A binder for this cupin type-2 domain-containing protein faces a mixed chemical problem. The site is a stretch of strands and loops where nonpolar side chains lie among glycines, acidic groups and a lysine. Covering the greasy parts sheds water favorably, but any polar group covered along with them needs a new partner.

Target sequence: MFVYNNDIQLEDLGDGISRKVLAHNDNMMAVEVHFEKGAIGAMHNHPHEQLTYVLSGAFEFTIGDEIKIVKAGDTMYKEPSIEHGCVCLEAGVLLDNFTPMRKDFI

Starting minibinder, 68 residues: QTLAEKFKGMSAAEKRILLRALAEAGVFSERAVRGLEKQPEFFTESLLESLSPEEQERTAREFARLRQ

Structure prediction before any mutation:
């Protein structure tokens, strides 16, 4: 399966955040999340494991009780149901990988 | 003294004025400011440290104006 980024339109989620659902099957899903400076990923949790790669920009992430700054090239693992959120320090893009897939995004 | 250095000493009311100043200065969009107003735990010293010198100056000017 090939999924070409330029064939996918950004979905505006509001509050300075937009999303592209990329390649997926029932077991895994890749998602780009685009943030403008100052936009927040609200604190939330979900049962899906999540592995995030910072494609660009800089973010201050809260994962459970840890708060850290991550930049392009850095990764984060979010265990099932862990509370997490962030604020975008420099406009950028996260590559979120979920297992199993986020059915609520399609 | 930078806005980041002053931040820990600010009241909640002053922090709300500072968020408005960031919008008025054009540093954050109105939609980013609304998000930070809803979840102020994300309005942090690190976010203020991320400002360029020019953004810092514009924001400080608006902050002073709005407090008058």

Structures and outcomes alike are computed rather than measured, with each change in binding reflecting how a model judges the mutant's interface. Each mutant is compared with the parent, the best design so far.

## Mutant 1: F42H

Can histidine stand in for Phe42, in a binder loop?

Prediction: F42H is far less likely to bind. Phe42 rests against the target's Ile40, Met43, Gly85, Cys86 and Val87, whereas the mutant has no reliable placement. This largely nonpolar patch probably suits a phenyl ring better than a smaller, polar imidazole.

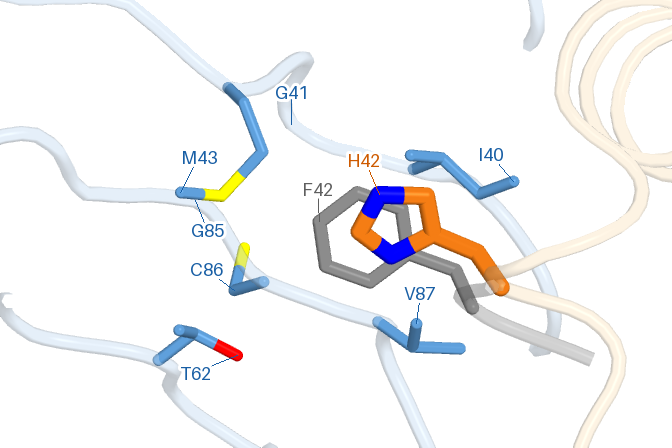
F42H near target Ile40, Met43, Cys86 and Val87, with the old side chain gray, the new one orange and target residues blue. Only one of the repeated predictions is pictured each time, with dashes for its possible hydrogen bonds; the text counts only contacts that most of the models share.

## Mutant 2: A12P

What does proline do in place of Ala12, in the binder's second helix?

Prediction: A12P makes binding more likely, and the mutant becomes the parent. Neither residue keeps a contact with the target, so contacts do not explain the gain. Proline restricts the backbone and may help set the helix's shape.

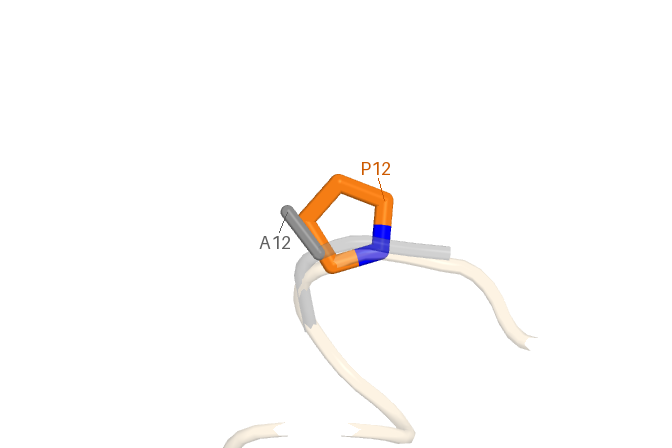
A12P, with no target residue near enough to draw.

## Mutant 3: G35I

What if Gly35, in the binder's third helix, becomes isoleucine?

Prediction: Binding is much less likely with G35I. Glycine only grazes the target's Ile40, and with isoleucine the model cannot settle on a bound arrangement. The helix may pass too close to the target to admit a bulky side chain.

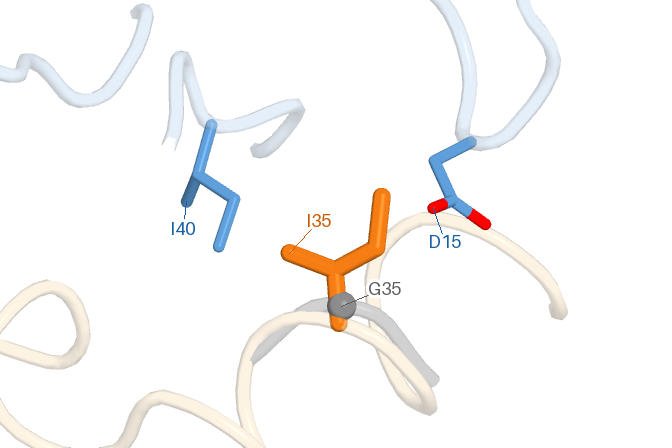
G35I laid onto the parent's pose, beside target Asp15 and Ile40.

## Mutant 4: S50D

How does aspartate fare in place of Ser50, in the binder's fourth helix?

Prediction: The model rates S50D far less likely to bind. Ser50 hydrogen-bonds to the target's Lys37 and to the backbone of Leu89, and also leans on that leucine. The mutant cannot be placed with confidence. Although aspartate could pair with lysine, this spot seems to prefer a small, neutral group.

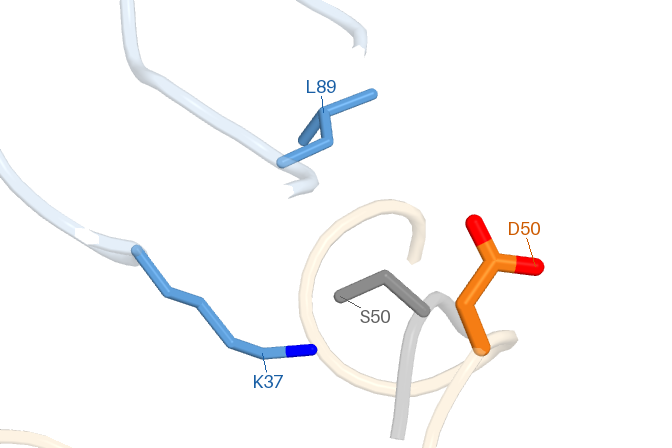
S50D beside target Lys37 and Leu89.

## Mutant 5: F43L

Does it matter if the binder's loop residue Phe43 becomes leucine?

Prediction: F43L is more likely to bind and joins A12P in the parent. Neither side chain holds a target contact, but other positions shift. Binder Ala32 meets target Ala39, binder Arg34 forms a salt bridge with Asp15, and binder Gln39 regains a hydrogen bond to the Met43 backbone. Binder Ser50 loses a hydrogen bond to Lys37. The benefit is probably indirect, arising from how the binder sits.

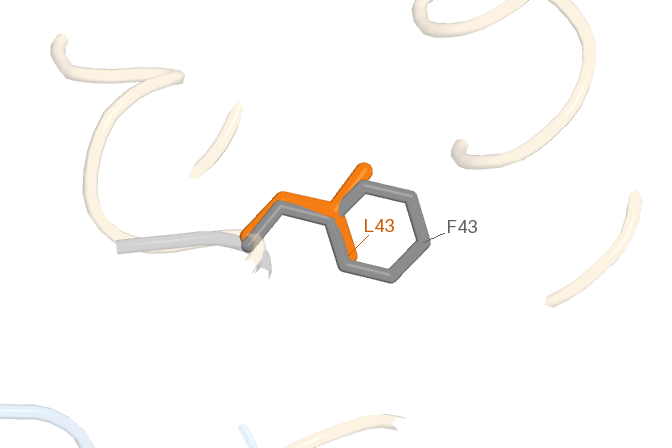
F43L, with no target residue within drawing range.

## Mutant 6: A13E

What follows when Ala13, in the binder's second helix, becomes glutamate?

Prediction: A13E leaves the likelihood of binding about the same, and the parent stays. Neither residue engages the target consistently, so the new charge presumably faces water.

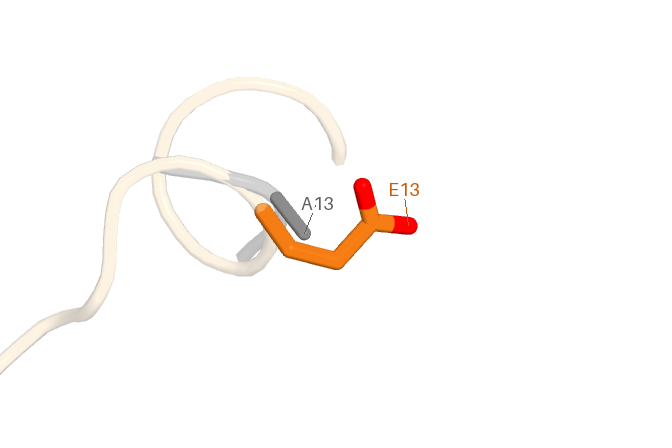
A13E, with no target residue close enough to show.

## Mutant 7: F28W/S29Y/R31D/F42V

How does the binder respond to larger loop residues at 28 and 29, an acid at 31 in the third helix, and valine at 42?

Prediction: F28W/S29Y/R31D/F42V is far less likely to bind. In the parent, Phe28 lies against target Lys37 and Gly38, Ser29 hydrogen-bonds to Glu36, Arg31 forms a salt bridge with that same acid, and Phe42 covers the nonpolar patch. The mutant has no dependable docking. Crowding, charge repulsion and lost packing are all plausible, but cannot be separated here.

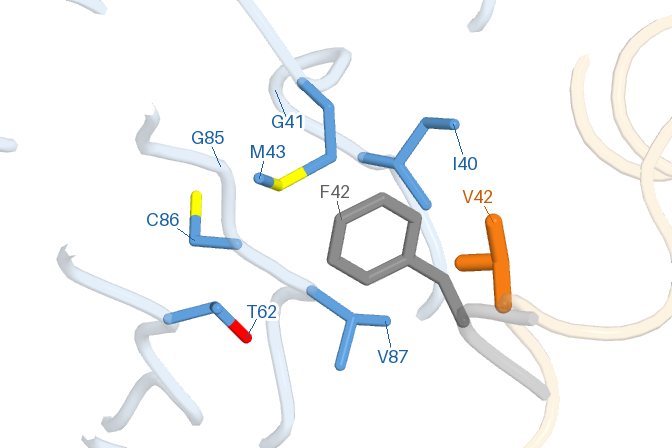
F42V laid onto the parent's pose, near target Ile40, Met43, Cys86 and Val87.

## Mutant 8: F42Y

What difference does a hydroxyl on the binder's Phe42 ring make?

Prediction: F42Y makes binding much less likely. Tyrosine still meets target Ile40, Cys86 and Val87, but no longer Met43 or Gly85. Binder Leu47 gains contact with Gly38, while binder Ala32 leaves Ala39, Gln39 leaves Ile40 and Arg34 loses its bridge to Asp15. Together with histidine, this suggests that the patch tolerates a polar ring poorly.

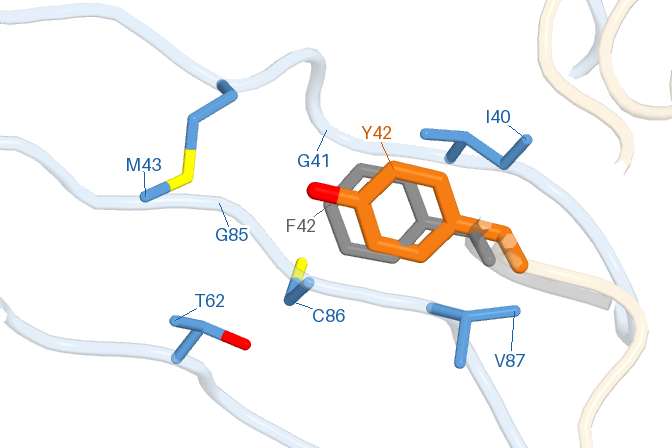
F42Y among target Ile40, Met43, Gly85, Cys86 and Val87.

## Mutant 9: Q39K

Can lysine take over from Gln39, in a binder loop?

Prediction: With Q39K, the design is far less likely to bind. Glutamine touches target Ile40 and Ala42 and hydrogen-bonds to the Met43 backbone. Lysine keeps only Ile40, and binder Ala32 parts from target Ala39. In this parent, nothing appears to make up for those losses.

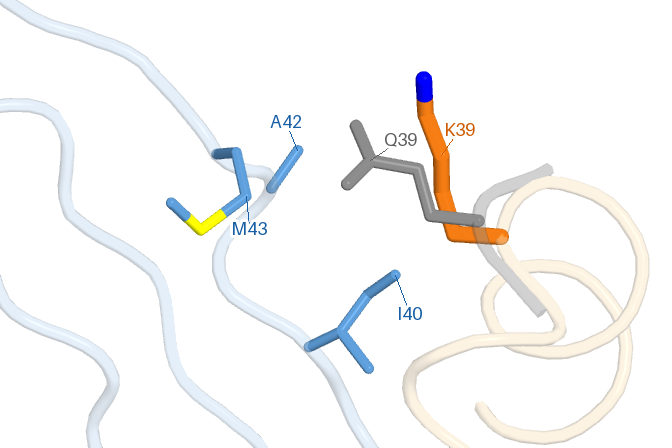
Q39K beside target Ile40, Ala42 and Met43.

## Mutant 10: G35L

How does leucine, a better helix former than isoleucine, do at the binder's Gly35?

Prediction: G35L is much less likely to bind. Glycine just brushes target Asp15 and Ile40, and the leucine mutant finds no convincing position. Two differently branched side chains give the same result, which points to a lack of room.

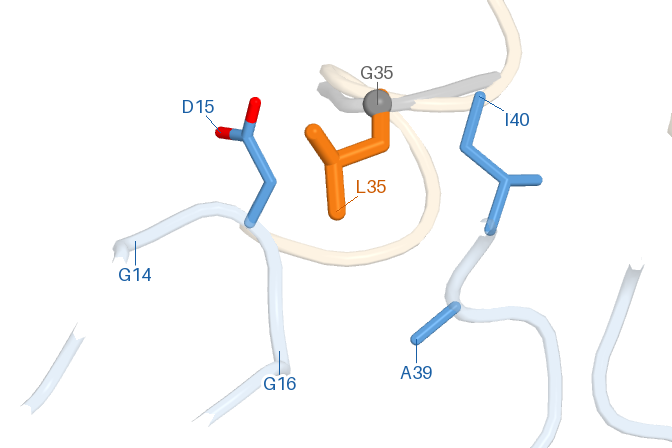
G35L laid onto the parent's pose, near target Asp15, Gly16, Ala39 and Ile40.

## Mutant 11: F7A/A13E/Q39K/S46A

What happens when A13E and Q39K are combined with alanines at Phe7 and Ser46, in the binder's first and fourth helices?

Prediction: F7A/A13E/Q39K/S46A is more likely to bind, and all four substitutions pass into the parent. Positions 7 and 13 have no lasting target contact before or after. Lys39 only skims target Ile40 and Ala42, without glutamine's bond to Met43, and Ala46 gives up serine's hydrogen bond to Glu60.

Elsewhere, binder Thr44 settles against target Glu60 and binder Leu47 against Gly38, while Ser50 bonds to Lys37 through its side chain instead of its backbone. Binder Ala32 and Phe42 lose touch with Ala39 and Gly85, respectively. No single substitution can take the credit, but Q39K, so costly alone, shows that a substitution's effect can depend on its company.

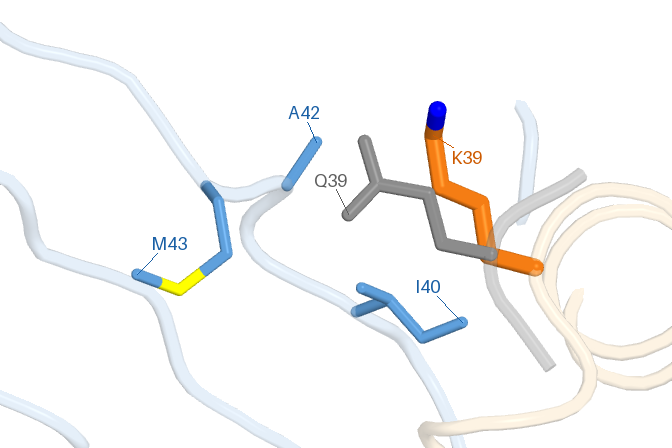
Q39K in the combined mutant, beside target Ile40, Ala42 and Met43.

## Mutant 12: F28Q

Can glutamine do the job of the binder's loop residue Phe28?

Prediction: Binding becomes far less likely with F28Q. The ring lies over target Lys37 and Gly38, and without it the model is unsure where the binder sits. Glycine's exposed backbone and lysine's hydrocarbon stem probably suit a flat ring better than a flexible amide.

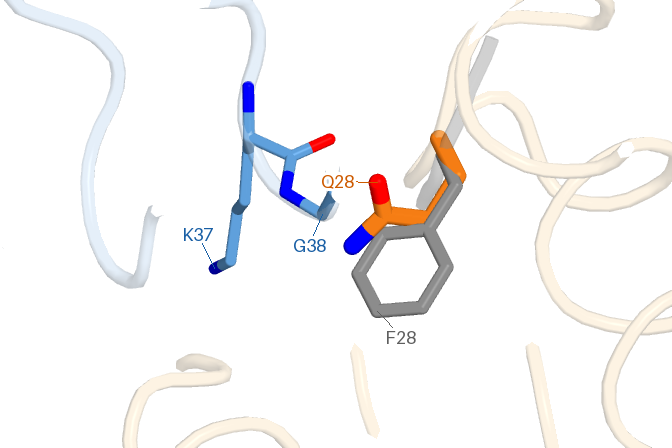
F28Q beside target Lys37 and Gly38.

## Mutant 13: K38N/F42W/A46P/L47S

What comes of asparagine in the binder's third helix, tryptophan at 42, and proline and serine in the fourth helix?

Prediction: The model finds K38N/F42W/A46P/L47S much less likely to bind. The parent's Lys38 pairs with target Asp15, Phe42 covers its patch, Ala46 grazes Glu60, Ile69 and Leu89, and Leu47 rests on Gly38, Val87 and Leu89. No reliable complex emerges for the mutant. A lost charge, an oversized ring, a disturbed helix or lost nonpolar contact could each contribute.

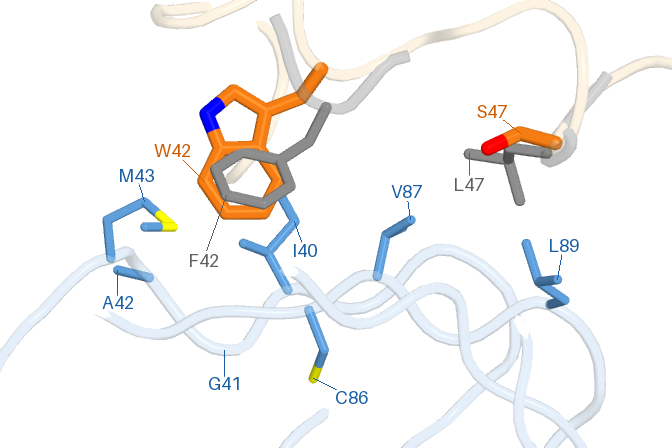
F42W and L47S laid onto the parent's pose, near target Ile40, Met43, Val87 and Leu89.

## Mutant 14: L18F/V27I/K39N/L51I

What about phenylalanine in the binder's second helix, with isoleucines at loop positions 27 and 51 and asparagine at 39?

Prediction: L18F/V27I/K39N/L51I is far less likely to bind. Before and after, position 18 has no stable target contact, 27 and 51 brush Lys37, and 39 brushes Ile40 and Ala42. Binder Leu36 and Leu47 both leave target Gly38, although Phe42 gains Gly85, Ala46 gains Leu89 and the Ser50 backbone bonds to Lys37. These mixed shifts do not readily explain so large a drop.

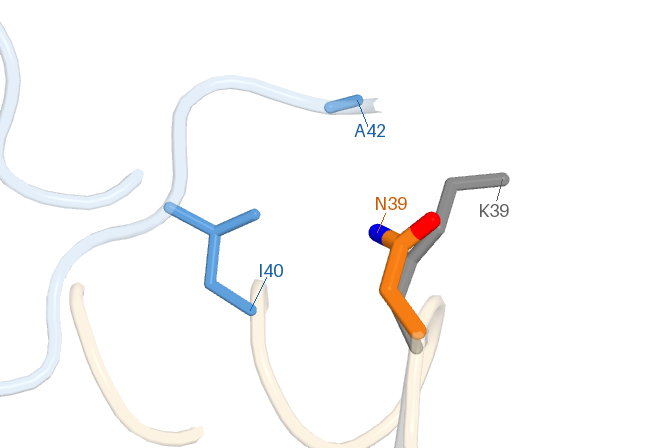
K39N beside target Ile40 and Ala42.

## Mutant 15: F42Y/A46M/S50Y/L51D

How do tyrosines at binder positions 42 and 50 fare alongside methionine at 46 and aspartate at 51?

Prediction: F42Y/A46M/S50Y/L51D sharply lowers the likelihood of binding. The parent has Phe42 on the nonpolar patch, Ser50 bonded to target Lys37, and only glancing contacts from Ala46 and Leu51. The mutant's placement is uncertain. F42Y was costly alone and may be enough, though added bulk on the fourth helix could also matter.

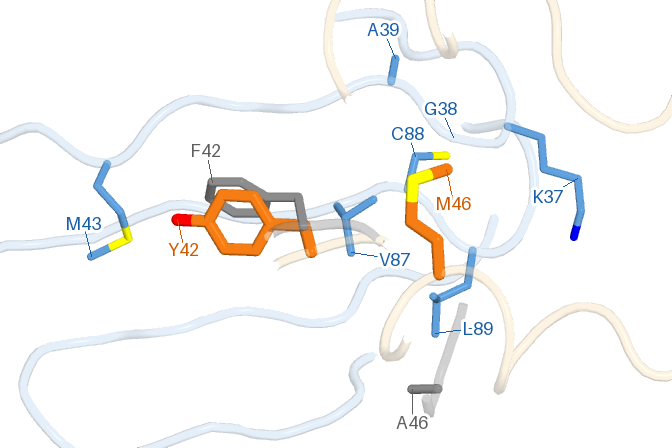
F42Y and A46M laid onto the parent's pose, near target Lys37, Met43, Val87 and Leu89.

## Mutant 16: R31E

What does reversing the charge of Arg31, in the binder's third helix, do?

Prediction: R31E is much less likely to bind. Arginine lies against target Asp15 and forms a salt bridge with Glu36, while the mutant yields no trustworthy complex. Glutamate probably both breaks that pairing and repels the two acids.

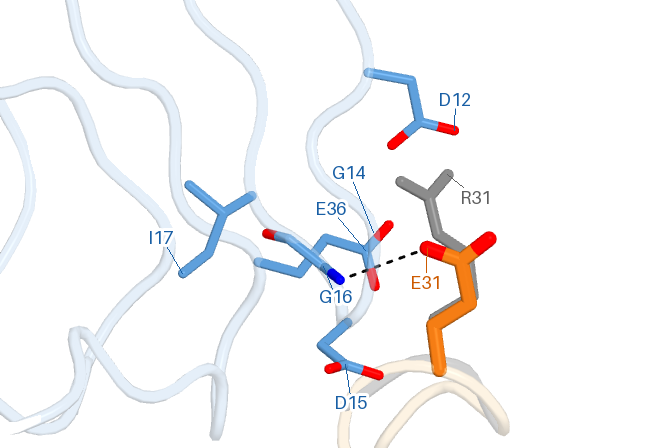
R31E near target Asp12, Asp15, Gly16 and Glu36.

## What the target wants

The best design is mutant 11, which carries F7A/A12P/A13E/Q39K/F43L/S46A and is predicted to be far more likely to bind than the start.

Final sequence: QTLAEKAKGMSPEEKRILLRALAEAGVFSERAVRGLEKKPEFLTEALLESLSPEEQERTAREFARLRQ

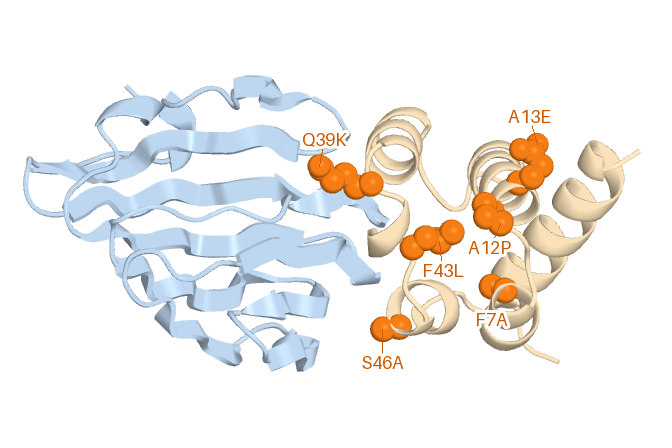
The final complex, with the target pale blue, the binder pale orange and side chains that differ from the start as orange spheres.

The predictions favor a nonpolar center: binder Phe42 on target Ile40, Met43, Cys86 and Val87, and Phe28 over Lys37 and Gly38. Binder Leu36 and Leu47 share target Gly38 and extend the cover to Ile40 and to Val87 and Leu89, respectively. Around this center they favor positive side chains facing the target's acids, with Arg31 at Glu36 and both Arg34 and Lys38 at Asp15. The small hydroxyl residues Ser29, Thr44 and Ser50 bond to target Glu36, Glu60 and Lys37, respectively. Single substitutions support Phe28, Arg31, Gly35, Phe42 and Ser50, while the other roles rest mainly on modelled contacts.

By the model, a binder should avoid polar replacements at 28 and 42, bulk at 35, and acids at 31 and 50, and position 39 depends on context. The predictions favor keeping the central contacts intact while adjusting residues at the rim or away from the target.